Mutating a nanobody against a bacterial sugar N-acetyltransferase

The surface covered by this nanobody is built from neighbouring strands, the loops beside them and flanking helices, and it mixes hydrophobic side chains with charged ones. It belongs to UDP-4-amino-4,6-dideoxy-N-acetyl-beta-L-altrosamine N-acetyltransferase from Pseudomonadota. All structures and binding effects described here are computed, and none has been measured.

Target sequence: MKQRVIKFRPLEESDLEEILTWRNSPDVRKNMYTSHEISLDEHKSWFSSMSKDRSKEYFLAELNGEPAGVVGFTDINRIPGIASWAFYASPNAVRGTGSLMEYRALEHAFTELDLHKLCCEVLGFNQPVVKLHSKFGFKVEGTHRDAFFNGTEYHDVVHLGIFSHEWKGIRNLMKDKLRVYEENE

Starting nanobody: QVQLVESGGGPVEAGGSLRLSCAASGRNLSRLVQAWFRQAPGKEREFLSVLYWFLDYISIADSVKGRFTMSRDPAKITVYLQMNGLKPEDTAVYYCAATTRVRGAGYTDPDYYDDWGQGTQVTVSS

The predicted pose of the binder on its target:
Amino acid sequence: MKQRVIKFRPLEESDLEEILTWRNSPDVRKNMYTSHEISLDEHKSWFSSMSKDRSKEYFLAELNGEPAGVVGFTDINRIPGIASWAFYASPNAVRGTGSLMEYRALEHAFTELDLHKLCCEVLGFNQPVVKLHSKFGFKVEGTHRDAFFNGTEYHDVVHLGIFSHEWKGIRNLMKDKLRVYEENE
Amino acid sequence: QVQLVESGGGPVEAGGSLRLSCAASGRNLSRLVQAWFRQAPGKEREFLSVLYWFLDYISIADSVKGRFTMSRDPAKITVYLQMNGLKPEDTAVYYCAATTRVRGAGYTDPDYYDDWGQGTQVTVSS
């Protein structure tokens, strides 16, 4: 039975050029709030600002030691235990990478961040990601109509959330289904 | 608040070795990040190494890679800095730093860390 090791490590300045090529790929870019091509200077400025922001945590996701995607936690508010998250996979990632990243992100949110609730926002046309979140126990909490303008069209924004106790109820089933493996400590 | 207790500093001859220890204690250590910095007289604090307990991740500064290694003892919640091939320019106060309020980046910046040990002097003689 083949096992899959999904790990996060800190995002580093040396990652920025590679992950920028992922972020600027058409398939990733179209599903993000900032849909124009991002310059390296913009990306470095974002990294500098993000590195000083205690409400944000960004990681490089690695699948079996290979870079696979970026995971970000934002608006981290430790007192109520609430945060938001978003992710993108490398366009070169193998099928199923998004599910592995989401599993690891929920583990991070509810075991390492010790959150009460994790939230996310998805552009309404990105129904595959809405379905992915729903498989992991996220519930749609609302749709904000025409809450995003891409410069040409308005789009809905779907808001989803999941509680710590909801993830606790399904995490072992999801670990087994995804064949997640933790190689070392 | 993380409490940090450093030990293992002192005088050593050039070419010698020392092992520094930093024991951590406190509440809610599940997200503990510990790091080593040093500060020579008149210089800024220099990042040496970091360990993320919950990510199983270690990074060592290029300036000391190959001579310094970082390790841990989970039973004691303690990190170690093994320093080999010591040189007079390694003379500094060595600080343990920690945070439980993690960000995905910026761990080489002293401002990343909320808690600091008092430091332990390392003096390398010629």

Residues are numbered sequentially along each chain, not by an antibody scheme. Every mutation is in the binder, and each mutant is made from and compared with the current lead, the best design up to that point.

Mutant 1. F54L replaces a CDR2 phenylalanine that rests on the target's helical residues H108 and E112. In this binder, F54L is predicted to reduce binding. The mutant has no reliable docked position, so its contacts cannot be read. Leucine is also hydrophobic, which suggests that the size or flat shape of the ring matters here. The starting design remains the lead.

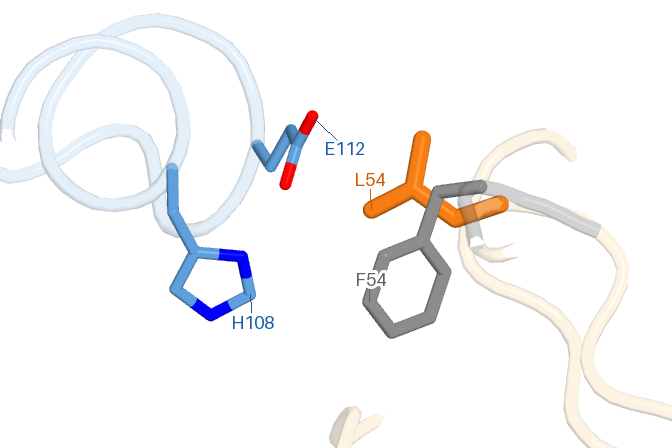
F54L beside target H108 and E112, with the old side chain in gray, the new one in orange and target residues in blue. Each close-up shows one of several predicted models, with close polar atoms joined by dashes; the text goes by what most predictions agree on, which may be fewer bonds.

Mutant 2. Y57W changes a CDR2 tyrosine that lies against target R9 and P10 and hydrogen bonds to target E12. For binding to the target, Y57W is predicted to be beneficial. Tryptophan gives up the hydrogen bond but packs against all three residues, and its broader ring probably more than repays the loss. This mutant becomes the current lead.

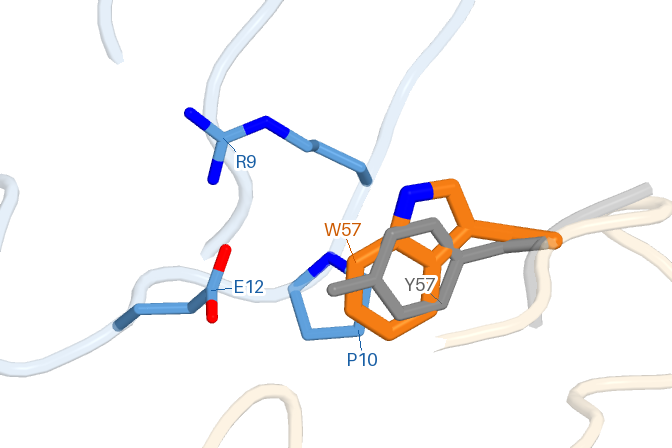
Y57W with target R9, P10 and E12.

Mutant 3. F54L, S59A and G104I are made together. In the lead, binder F54 contacts target E112, binder S59 in CDR2 grazes target E12, and binder G104 in CDR3 forms a backbone-to-backbone hydrogen bond with target L11. Relative to the current lead, the set is expected to be strongly detrimental to binding. No dependable pose emerges. F54L is unfavorable alone, but the shares of the other mutations cannot be separated. The lead is unchanged.

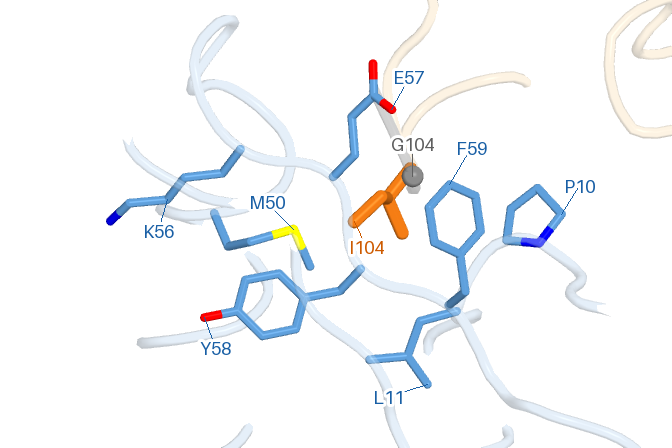
G104I among target P10, L11, M50 and K56 to F59.

Mutant 4. S30H alters a CDR1 serine with no lasting target contact, and R101Y replaces a CDR3 arginine that sits near the like charge of target R54. The predicted binding outlook for the pair is strongly positive. Binder H30 reaches target E112, and binder Y101 packs against target R54 and R78, although binder R31 loses its salt bridge to target E57. Trading charge repulsion for a ring that can lie along arginines plausibly helps, but neither mutation is tested alone. Both are carried forward.

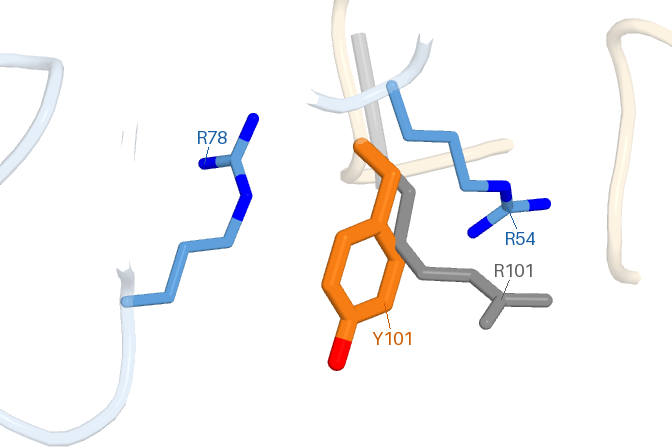
R101Y with target R54 and R78.

Mutant 5. This mutant combines L55D, Y101E and Y112F. Binder L55 in CDR2 covers target F8, R9, P10 and F59, binder Y101 lies on target R54 and R78, and binder Y112 in CDR3 has no persistent contact. In this binder, the combination is predicted to reduce binding sharply. Binder D55 gains a salt bridge to target R104 and a hydrogen bond to the target's F8 backbone, while binder E101 only brushes the arginines and F112 stays clear. The new polar bonds apparently cannot replace the lost packing, and the lead stands.

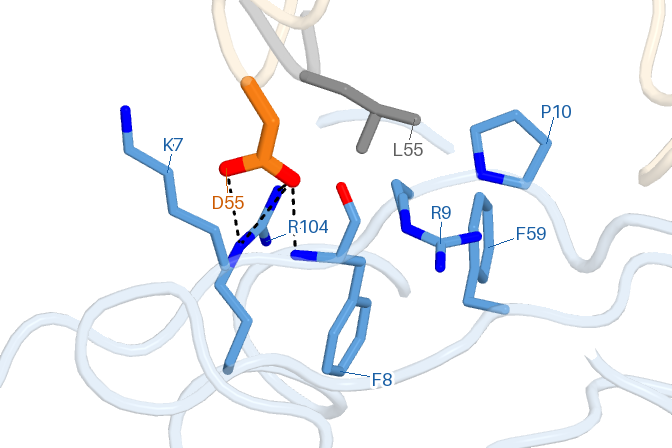
L55D with target K7 to P10, F59 and R104.

Mutant 6. G104K adds a long, charged side chain to a glycine that, in the current lead, lightly touches target K56, E57 and Y58. For binding to the target, G104K is predicted to be highly detrimental. The mutant cannot be placed with confidence. Lysine may lack room here, or the loop may need a backbone shape that glycine adopts most easily. Glycine is kept.

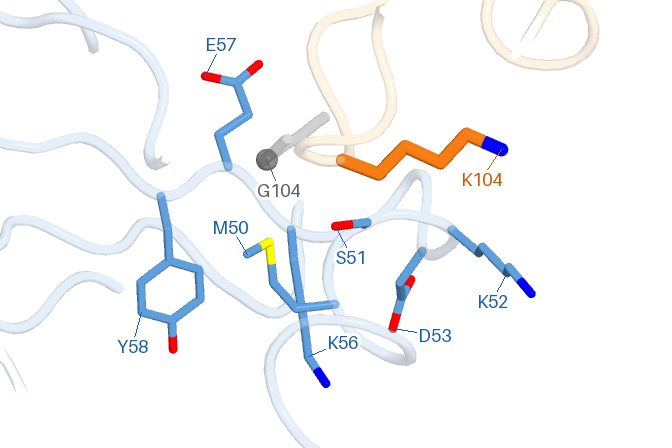
G104K, laid onto the earlier design's pose, with target M50 to D53 and K56 to Y58.

Mutant 7. F54L is joined by A105V and D114P, both in CDR3. Binder F54 rests on target H108 and E112, binder A105 touches target F47, and binder D114 forms a salt bridge with target R54. Compared with the current lead, these mutations are expected to be very damaging to binding. Again there is no trustworthy pose. Proline cannot make the salt bridge and restricts the backbone, but with F54L present the blame cannot be assigned. None is retained.

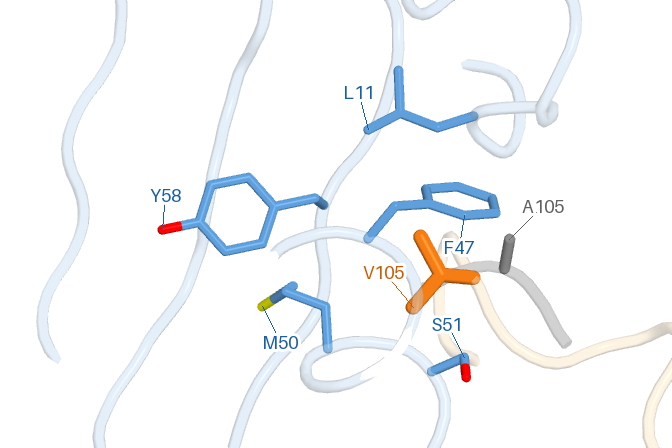
A105V with target L11, F47, M50, S51 and Y58.

Mutant 8. Y52I, V102Y and T108S are introduced together. Binder Y52 in CDR2 contacts target P10, while in CDR3, V102 contacts target E57 and T108 makes no steady contact. The computed outlook for binding is strongly positive. Binder I52 still meets target P10, and binder S108 stays off the target. Binder Y102 spreads across target P10, E57, Y58 and F59 and hydrogen bonds to the Y58 backbone. Binder F54 also gains target F59, and binder R103 bonds to the backbone of target S51. The tyrosine's wider reach is the likeliest cause, though it is not isolated. All three mutations enter the lead.

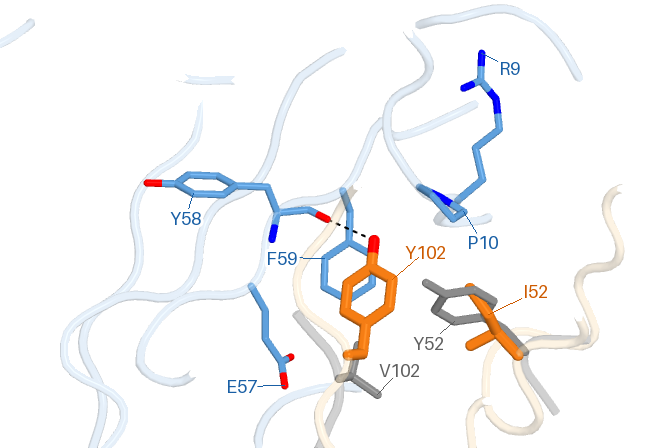
V102Y and Y52I with target R9, P10, E57, Y58 and F59.

Mutant 9. W57Y restores tyrosine where the binder's tryptophan covers target R9 and P10, and Y102L replaces the ring spanning target P10 and E57 to F59. In this binder, the pair is predicted to weaken binding greatly. Binder Y57 recovers its hydrogen bond to target E12, but binder L102 touches only target F59, and binder R103 loses its bonds to the backbone of target S51 and Y58. The result fits a preference for the larger aromatic at each site. The lead keeps both.

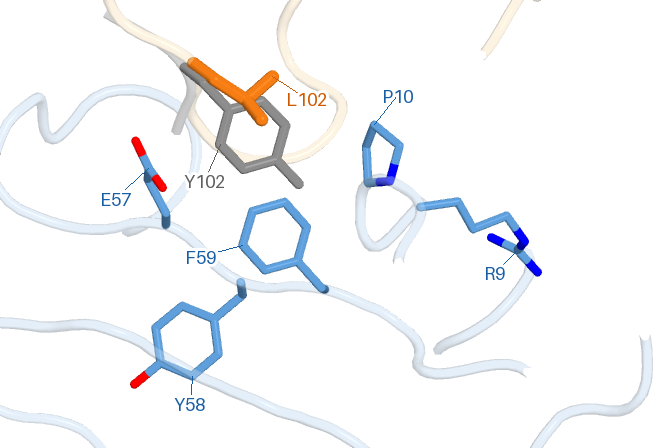
Y102L with target R9, P10, E57, Y58 and F59.

Mutant 10. G106S changes a CDR3 glycine that skims target S51. For binding to the target, G106S is predicted to be detrimental. Serine makes no closer contact, while binder Y102 loses its packing on target Y58 and binder R103 loses its bonds to the target backbone. A few contacts appear elsewhere, but the pattern suggests an unfavorable shift of the loop. The mutation is dropped.

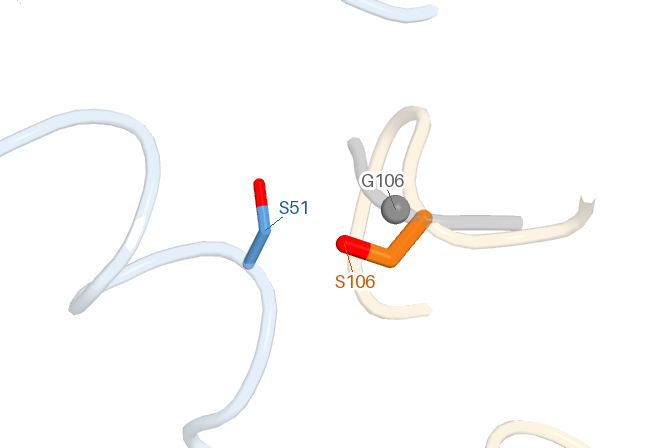
G106S beside target S51.

Mutant 11. G104S puts a small polar side chain on the glycine whose backbone, in the current lead, bonds to target L11. Relative to that lead, G104S is expected to be strongly detrimental to binding. Serine contacts target M50 and bonds to the backbone of target Y58, but the L11 bond disappears, and binder Y102 and R103 both lose contacts. Even a small side chain seems to disturb how the loop sits, so glycine stays.

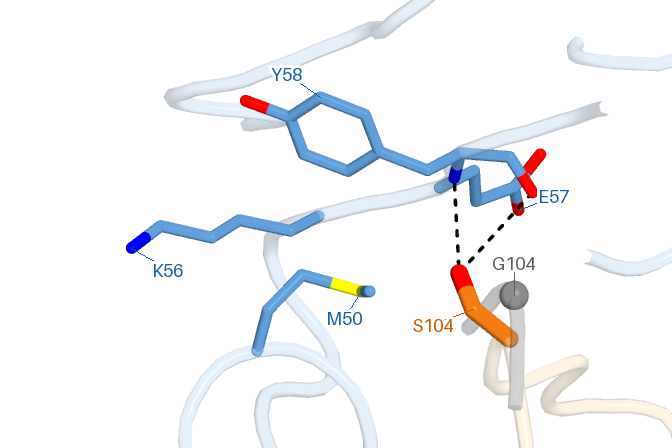
G104S with target M50, K56, E57 and Y58.

Mutant 12. Y101L, G104R and A105Y all fall in CDR3. The old residues respectively pack on target R54 and R78, bond to target L11, and touch target F47 and M50. The predicted binding outlook is strongly negative. Binder R104 reaches target P10 and S51 and bonds to the L11 backbone, and binder Y105 contacts target F47, S51 and K52. However, binder L101 hardly meets target R54, and binder H30 and I52 lose target D114 and P10, respectively. The added bulk probably displaces the binder. The lead is unchanged.

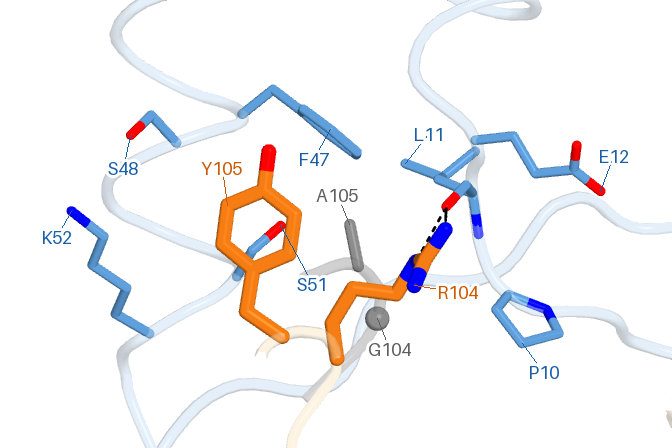
G104R and A105Y with target P10 to E12, F47, S48, S51 and K52.

Mutant 13. Y101S, G104N and A105S place polar residues at the same three sites, which face the target's arginines, L11, and F47 and M50. In this binder, the set is predicted to reduce binding severely. Binder N104 bonds to the backbone of target M50, K56 and Y58 instead of L11, while the serines make only glancing contact. Lost packing and the replaced glycine are both plausible causes, and the new hydrogen bonds do not compensate. The lead stands.

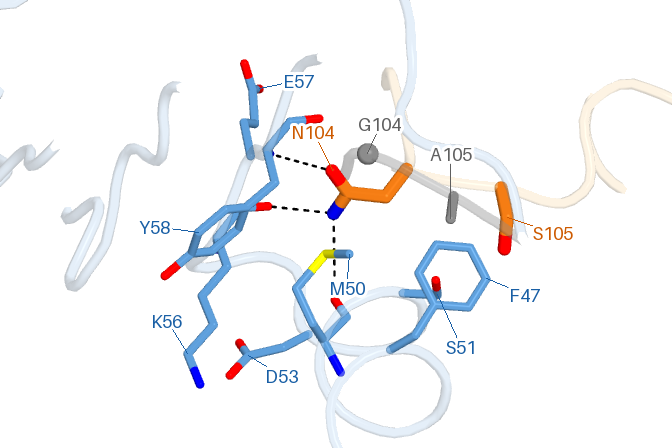
G104N and A105S with target F47, M50, S51, D53 and K56 to Y58.

Mutant 14. W57E replaces the binder's ring on target R9 and P10, and A105M lengthens the side chain touching target F47 and M50. For binding to the target, the pair is predicted to be highly detrimental. Binder E57 keeps only target P10 and forms no salt bridge with R9. Binder M105 reaches target P10, E12 and F47, but binder Y102 loses its hold on target Y58. Reduced aromatic cover and crowding of CDR3 may both contribute. Neither mutation is kept.

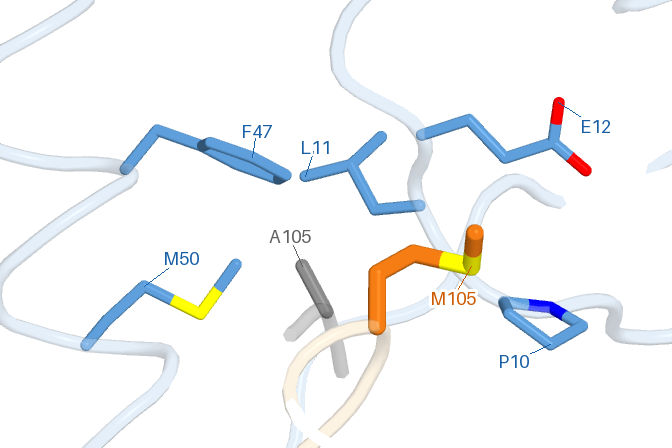
A105M with target P10, L11, E12, F47 and M50.

Mutant 15. Y102G removes the ring covering target P10 and E57 to F59. R103L replaces an arginine that packs on target S51, D53 and the like-charged R54 and bonds to the backbone of target S51 and Y58. Against the current lead, the pair is expected to be very harmful to binding. Binder G102 makes no lasting contact, binder L103 moves onto target E57 and F59, and binder G104 loses its bond to target L11. Any relief of repulsion seems small beside the lost anchoring, and the lead is retained.

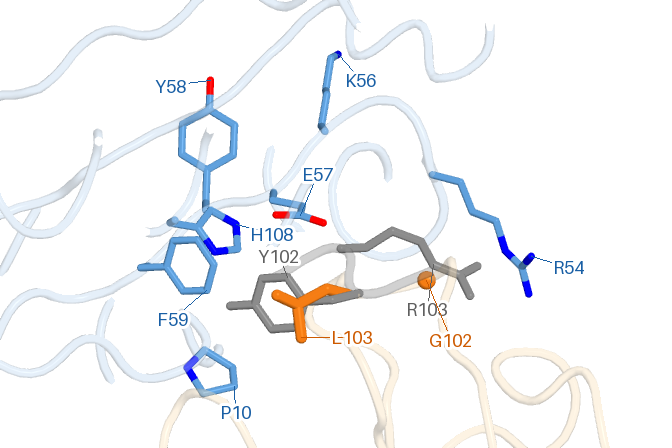
R103L and Y102G with target P10, R54, K56 to F59 and H108.

Mutant 16. H30R, Y101D and Y107W are combined. Binder H30 hydrogen bonds to target D114, binder Y101 packs on target R54 and R78, and binder Y107 in CDR3 touches target P10 and bonds to E12. The computed outlook for binding is negative. Binder R30 and D101 form salt bridges with target D114 and R54, respectively. Yet binder W107 keeps only target P10, and binder Y102 loses both its P10 contact and its bond to target Y58. These losses appear to outweigh the charge pairing, so the lead is unchanged.

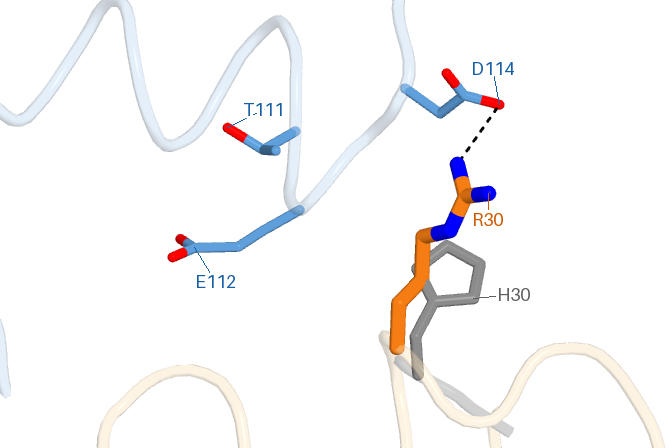
H30R with target T111, E112 and D114.

The best design overall is mutant 8, which carries S30H, Y52I, Y57W, R101Y, V102Y and T108S. It has a confidently modelled interface and is predicted to bind far better than the starting nanobody.

Final nanobody: QVQLVESGGGPVEAGGSLRLSCAASGRNLHRLVQAWFRQAPGKEREFLSVLIWFLDWISIADSVKGRFTMSRDPAKITVYLQMNGLKPEDTAVYYCAATTYYRGAGYSDPDYYDDWGQGTQVTVSS

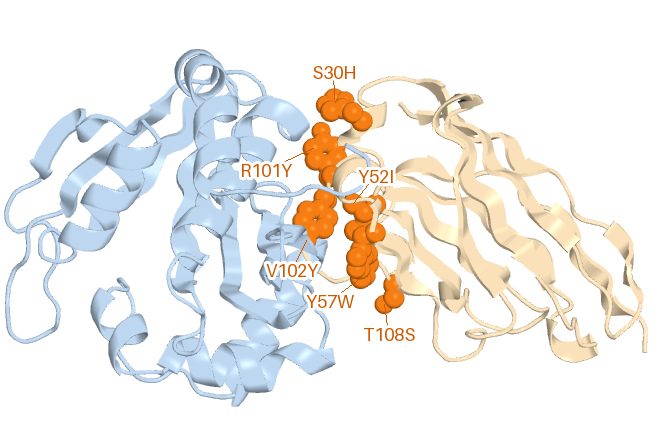
The final complex, with the target in pale blue, the binder in pale orange and side chains that differ from the start as orange spheres.

For this target, the predictions favor broad aromatic and hydrophobic cover of the patch around its R9, P10 and F59. The binder supplies this with tryptophan at 57, tyrosine at 102, leucine at 55 and phenylalanine at 54, which also reaches target H108 and E112. The best design sets tyrosine 101 against target R54 and R78 and histidine 30 against target D114. Single mutations directly support the choices at 54 and 57, whereas the other preferences rest on combinations.

The predictions also favor a compact CDR3 tip, with glycine at binder 104 and 106 and, less certainly, alanine at 105 against target F47 and M50. This arrangement appears to let binder Y102, R103 and G104 bond to the target's backbone. The changes to avoid are adding a side chain at 104, shrinking the rings at 54, 57 and 102, and giving up packing for a new salt bridge or hydrogen bond.